Nanobody edits against a DUF1214 domain-containing protein

A tyrosine on a β-strand is the landmark of this site on a DUF1214 domain-containing protein from Nitrobacteraceae. The site also takes in largely hydrophobic strand residues, a short loop and a helical glutamate.

Target sequence: MTKIVFLATAALAWAGPALANAFDDCVLNKMAGVTSDAAAKAIKEACLRKNSVVIDEGDLRGLRIVGGGYGRYGISNTAGFTAEVKNDTGYIVTEITFGIVIADGQPEYFRVDNFLYQEPGVIYTGLPPDPTVSMRIDPGRSHKFQFSVDRPEIDKKKKWNWFIAGAKGIVTR

Starting nanobody: DVQLQASGGGSVQAGGSLRLSCVASQNIHSIYSMGWYRQVPGSQRERVALIARGIINYAGSVEGRFTISRDNAKNSIYLQMNNLKPEDSAVYYCRADGEGDYWGQGTQVTVSS

Structure prediction before any mutation:
């Protein structure tokens, strides 16, 4: 009695470029047997942070501030920056260090790894299905977000400027 | 071990020009900003010029007279100082700020009236 079973290897997974992504590899390796939404969320967040590397100077040129400024936002009238950033790098960007210069002062640096945006006048009552959406800026995307910085000197109309001092991310290709 | 070497100081008469150079001993990675600072004895160092990605800032007292530039191929920054005044006399220091904070040894600029 001989059973001939054709083992069709389902290698239809987009194995090439997607598997070169350290985040996807980490998630695939760690998610086996996980049934808890909280555990799945924690694994995705850890994989994103664990696999982020410093983006070299040459590659940072693709990461640009394309809009925003200092102001007030949200229902609590929080002082800070709204930033709009274009990611034309080959990285999933997970962290941006902003440099802020007010008048003749020394640069101050702010590390931002939470890319949440509060739409004016909107109260958010739900959570996104993918908790990493606010932790990343994907290649080819523009992303608007806010971070809290209270600087009364800017409220008093002192000149200021800002720049992307550094970033971290995960290579996608 | 990154070291910054500043040079190009000297003595000039008011209205003259000098060009300062600052050379890194090796490529500096993870640099957020570079700049020139100056100090008169008994005073705090003050920033004269800053160069960072997408911005250049000058102290108000030197704007229009001084120009900062960077040559990544030579690991160098420069300060072109034109129309020098006696109040520009100081020790000038270059700085590279980022994951590390590096300072040059300074170069004396003396402007006589």

All structures and effects on binding here come from computation, so they are plausible estimates rather than measurements. Numbering runs sequentially along each chain, without an antibody scheme.

At the start, the binder's Tyr32 in CDR1 lies against target Thr97, Tyr109 and Ala165, while its Ser33 and Asp97 hydrogen-bond to Tyr109. In CDR2, Ala52 and Ile55 meet target Phe163, and Arg53 forms a salt bridge with target Glu57. Framework Arg47 reaches the target loop at Asp104 and Gly105. Every mutant is made from the best binder design so far and compared with it.

The S30K+Y32S mutant's predicted engagement with the target fades sharply. In CDR1, Ser30 only grazes target Val54, whereas Tyr32 covers Thr97, Tyr109 and Ala165. The mutant has no reliable placement on the target. Losing the ring is the likelier cause, since serine cannot span that surface, but the edits are not separated.

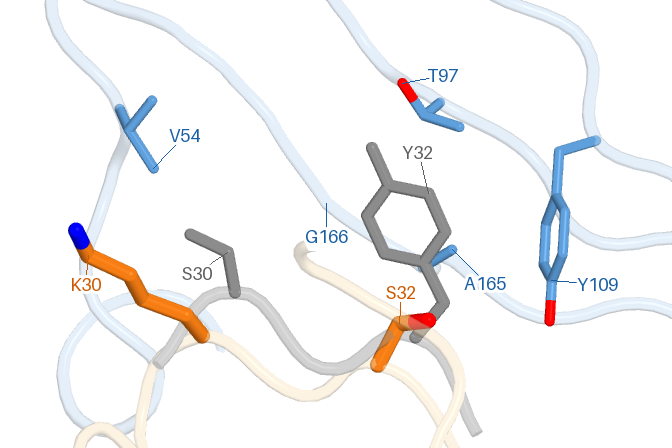
S30K+Y32S laid onto the earlier pose near target Val54, Thr97, Tyr109 and Ala165, with old side chains gray, new ones orange and target residues blue. The close-ups each come from a single predicted structure, whose polar contacts are dashed; the text goes by what most predictions agree on, which may be fewer bonds.

With H29T, the prediction is that the binder holds the target about the same. Neither histidine nor threonine makes a lasting contact from this CDR1 position, and the edit is not kept.

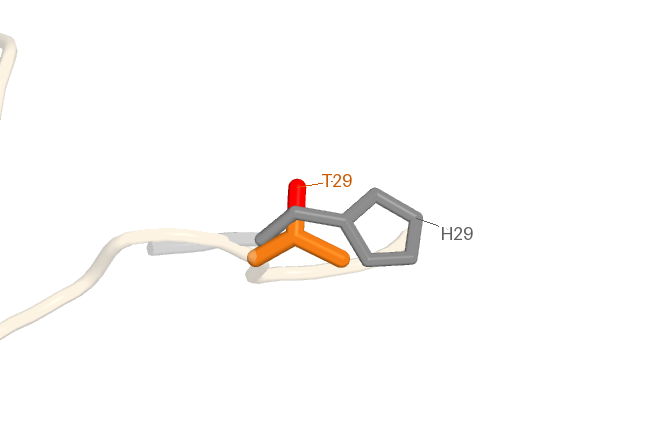
H29T, with no target residue close enough to draw.

Y32R+S33P may render the binder far less potent, as modelled, and no dependable complex emerges. Arginine puts a flexible, charged chain where the ring sat, while proline removes the hydrogen bond to target Tyr109 and constrains the CDR1 backbone. Either could be responsible.

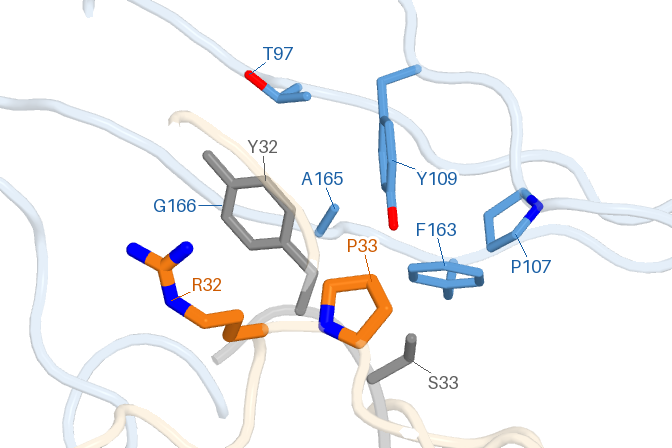
Y32R+S33P near target Thr97, Tyr109, Phe163 and Ala165.

Following A52K, the target is expected to be bound far worse. The binder's Ala52 rests its methyl group on target Phe163, and with lysine no convincing pose is found. This suggests a snug, nonpolar spot unsuited to a long, charged side chain.

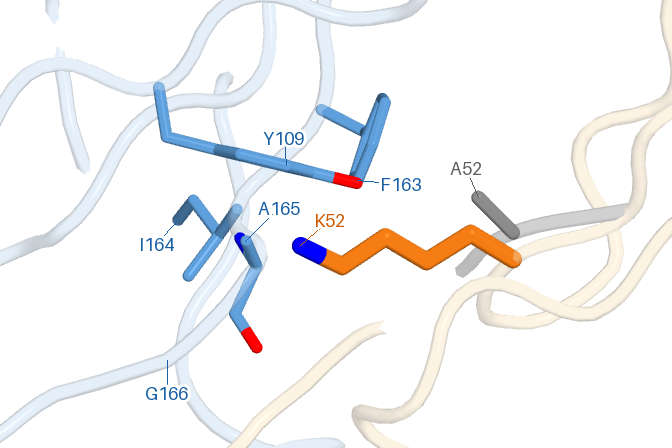
A52K laid onto the earlier pose near target Tyr109, Phe163 and Ile164.

It seems that S33P+Y58G is strongly unfavorable to predicted binding. Proline again removes the hydroxyl that bonds to target Tyr109, and glycine strips a CDR2 ring that just brushes target Asp104. The pose becomes uncertain. Ser33 has the clearer contact to lose, although glycine could also loosen CDR2.

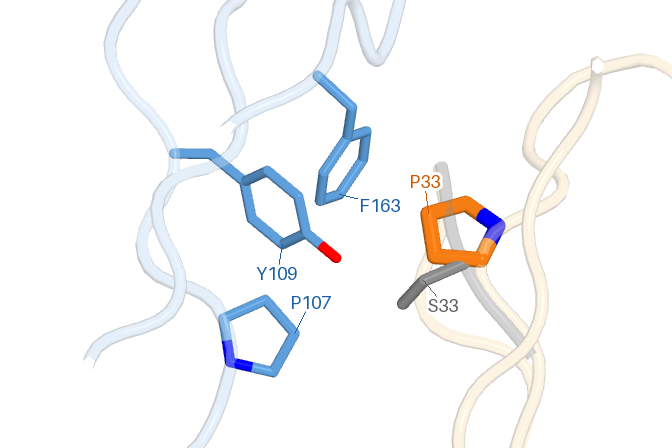
S33P laid onto the earlier pose near target Pro107, Tyr109 and Phe163.

The A52I+R95H mutant's computed engagement drops steeply, leaving no trustworthy pose. Isoleucine is hydrophobic like target Phe163, but its branched bulk may not fit where alanine does. The replacement of CDR3's Arg95, which lightly touches target Gln106, may contribute too.

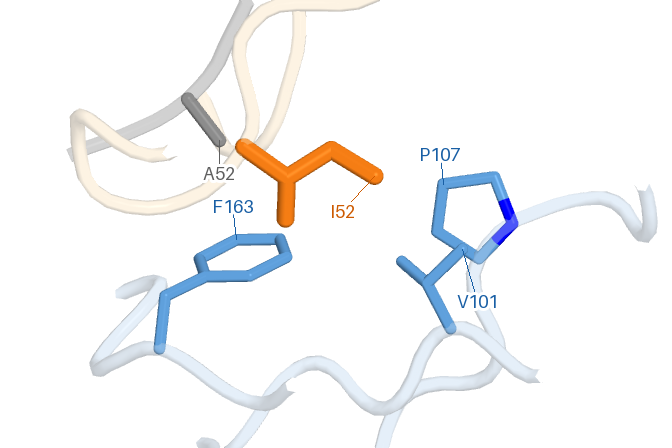
A52I laid onto the earlier pose near target Val101, Pro107 and Phe163.

For D101T, the prediction is better binding. Neither aspartate nor threonine at this CDR3 position touches the target consistently, so the contacts do not explain the gain. This mutant replaces the starting nanobody as the best design so far.

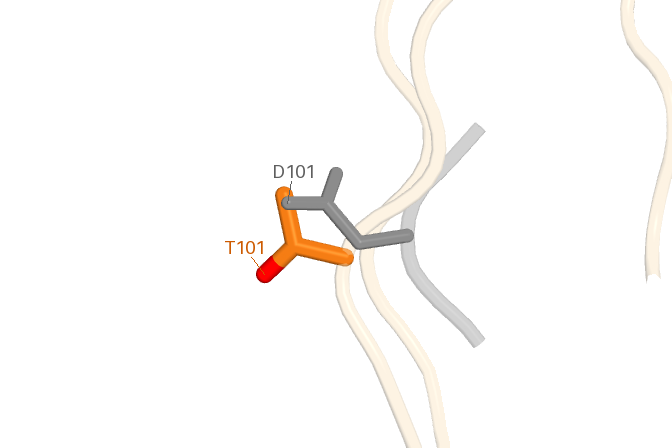
D101T, with no target residue near enough to show.

I31L may leave the binder about equally potent, as modelled. In CDR1, Ile31 skims target Glu57 and Ala165, while leucine skims only Ala165 and binder His29 settles against Glu57. This exchange of similar side chains at the margin is not carried forward.

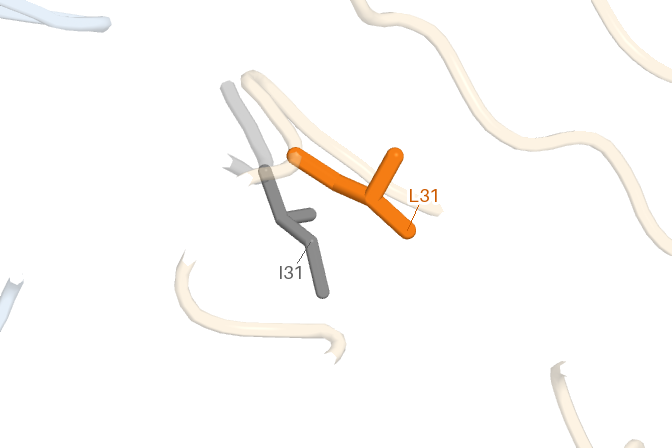
I31L, with no target residue within drawing range.

Following Y32S+R53K+Y58D, binding is expected to be far weaker, and the binder cannot be placed reliably. It loses the ring on target Tyr109, swaps the arginine paired with target Glu57 for lysine, and gains a negative charge near target Asp104. Each is a plausible cost.

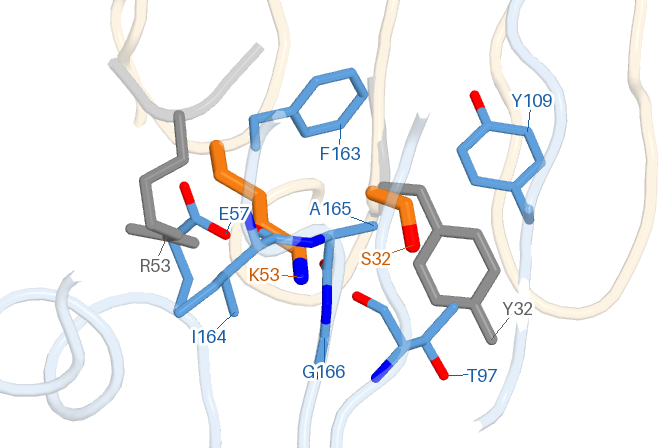
Y32S and R53K laid onto the earlier pose near target Glu57, Thr97, Tyr109 and Ala165.

H29T+Y32W+I55L appears favorable to predicted binding. Thr29 sits against target Glu57, where histidine only grazed Val54 and Asp56. Trp32 covers the same target residues as tyrosine with a larger ring, and Leu55 meets target Asn161 as well as Phe163. Fuller packing may explain the gain, though no single edit can be credited. All three join the best design so far.

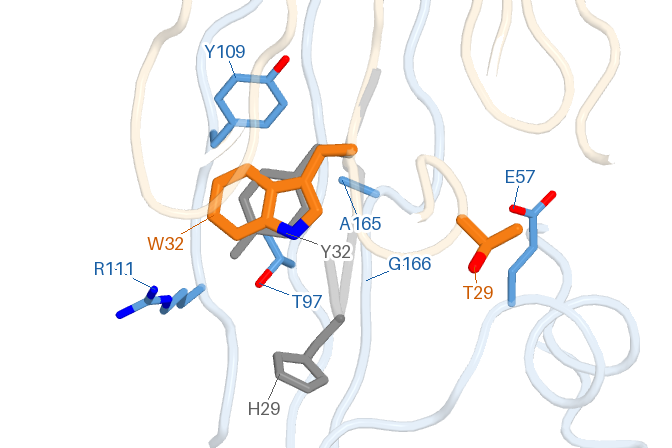
H29T and Y32W near target Glu57, Thr97, Tyr109 and Ala165.

The I28N+W32V mutant's modelled engagement falls away sharply, with no credible pose. Valine is probably too short to replace tryptophan across target Thr97, Tyr109 and Ala165, in line with the other mutants lacking a ring here. However, binder Ile28, in slight contact with target Glu57, turns polar at the same time.

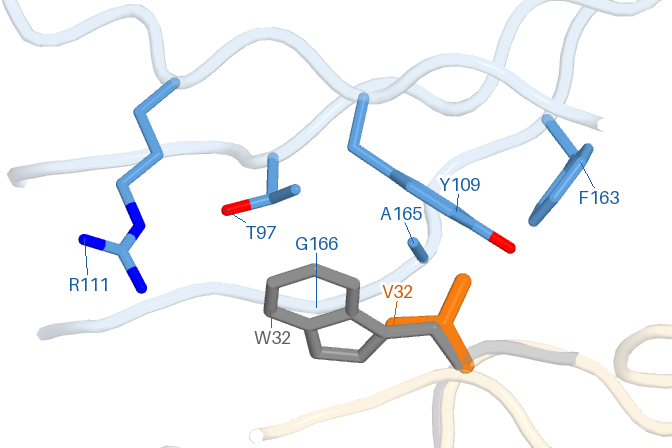
W32V laid onto the earlier pose near target Thr97, Tyr109 and Ala165.

With I31F+N57F, the binder is predicted to hold the target better. Position 31 has no stable contact before or after. In CDR2, Phe57 replaces asparagine's glancing contacts with packing against target Val101 and Asn161, making it the likelier contributor. Binder Arg47 also gains packing on target Gly105, although Arg53 loses its hydrogen bond to the target's Ile164 backbone and Leu55 leaves Asn161. Both edits are kept.

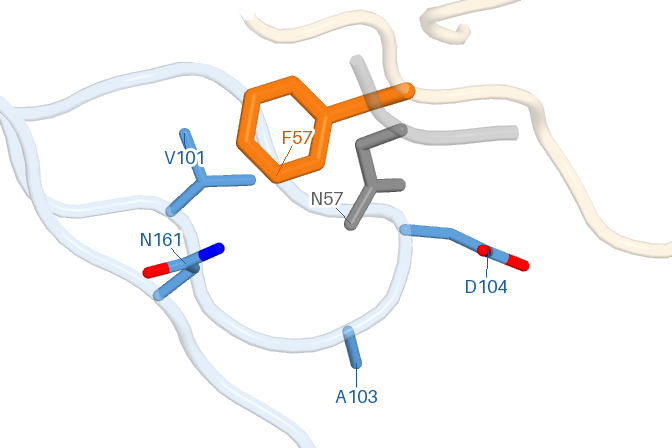
N57F near target Val101, Ala103, Asp104 and Asn161.

R53K+F57Y may make the binder much less potent, according to the computation. Lys53 retains arginine's packing on target Glu57 and Leu60 and its current hydrogen bond to the Ala165 backbone, but loses the salt bridge despite its positive charge. Tyr57 keeps target Val101 and loses Asn161. Elsewhere, binder Glu99 gains a salt bridge to target Arg111, and binder Arg47 stops packing on Gly105. Lysine's shorter reach, the added hydroxyl or both may be to blame.

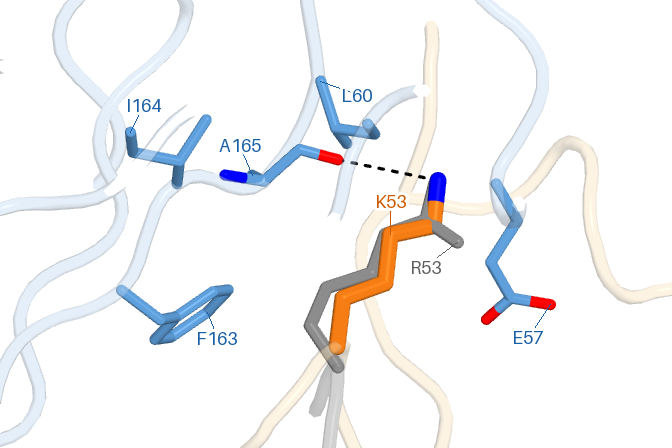
R53K near target Glu57, Leu60 and Ala165.

Following R53M, the target is expected to be bound worse. Methionine preserves packing on target Glu57 and Leu60 but offers neither the salt bridge nor the backbone hydrogen bond. Binder Arg47 again loses its Gly105 packing, and new contacts from binder Phe57 to target Phe163 and binder Glu99 to target Arg111 do not compensate. This single edit suggests that arginine's polar head matters.

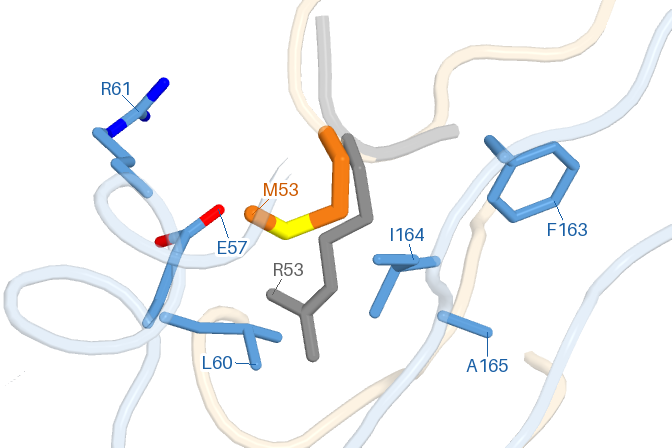
R53M near target Glu57, Leu60, Arg61 and Ala165.

It seems that T29S+W32Y+F57N is unfavorable to predicted binding. Ser29 and Tyr32 keep the same target partners with smaller side chains, while Asn57 gives up target Val101 and Asn161 and merely brushes Ala103. Binder Leu55 regains Asn161, and Arg47 loses its packing on target Gly105. The contacts point toward the missing Phe57 ring, though the CDR1 edits may share the cost.

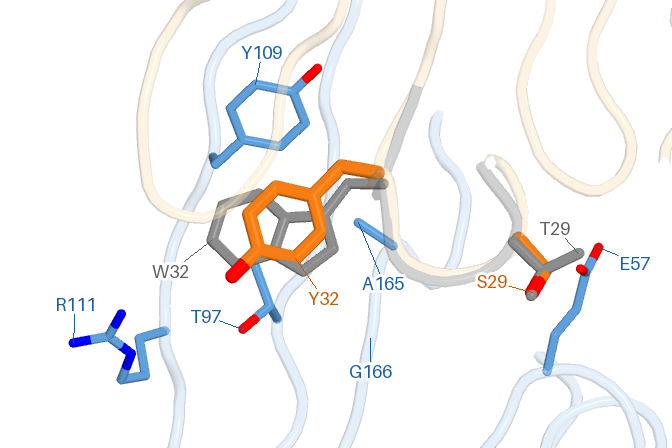
T29S and W32Y near target Glu57, Thr97, Tyr109 and Ala165.

For R53K+F57G, the prediction is far worse binding, with no dependable pose. Glycine removes the side chain lying on target Val101 and Asn161, and lysine may again fail to pair with target Glu57. Two CDR2 anchors are probably weakened together.

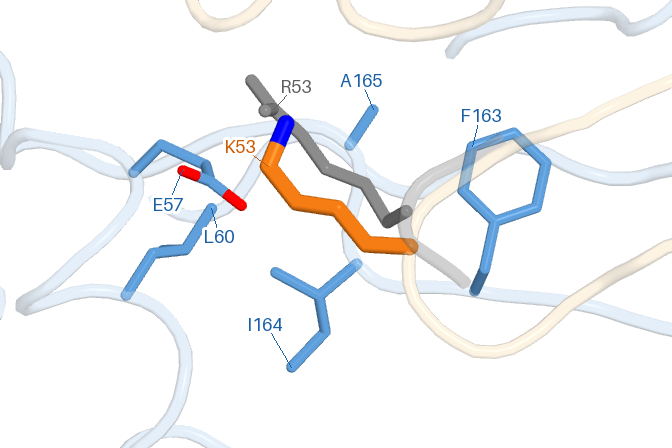
R53K near target Glu57, Leu60 and Phe163.

The best design overall carries H29T+I31F+Y32W+I55L+N57F+D101T. It is predicted to bind far better than the starting nanobody, with a confidently modelled interface.

Final sequence: DVQLQASGGGSVQAGGSLRLSCVASQNITSFWSMGWYRQVPGSQRERVALIARGLIFYAGSVEGRFTISRDNAKNSIYLQMNNLKPEDSAVYYCRADGEGTYWGQGTQVTVSS

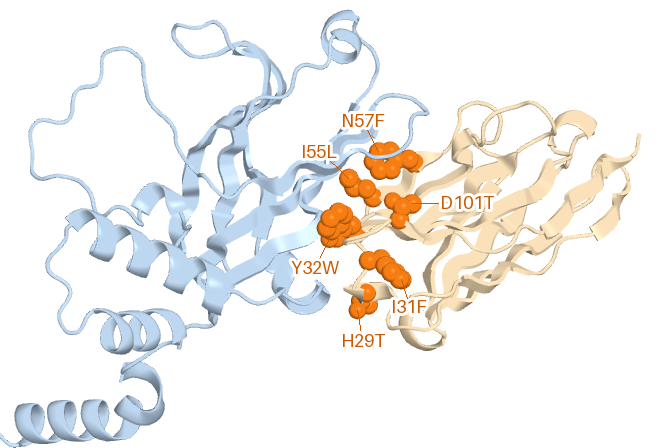
The whole final complex, with the target pale blue, the binder pale orange and side chains that differ from the start as orange spheres.

The predictions favor a binder that lays aromatic rings on two patches of the target's strands. Position 32 covers target Thr97, Tyr109 and Ala165, with tryptophan in the best design and tyrosine also workable, and phenylalanine at 57 covers target Val101 and Asn161. A small alanine at 52 and an aliphatic residue at 55 suit target Phe163, while binder Leu50 rests on target Pro107.

Among polar contacts, the predictions favor arginine at 53 for target Glu57 and the nearby strand backbone. The best design also meets that glutamate with Thr29 and Arg70, bonds to target Tyr109 through Ser33 and Asp97, and holds the target's Ala103 to Gln106 loop with Tyr37, Arg47 and Arg95. Threonine at binder position 101 is favored without an evident contact. The clearest things to avoid are lysine at 52 and methionine at 53. Combined edits also argue against a nonaromatic residue at 32, proline at 33, isoleucine at 52, lysine at 53 and giving up phenylalanine at 57.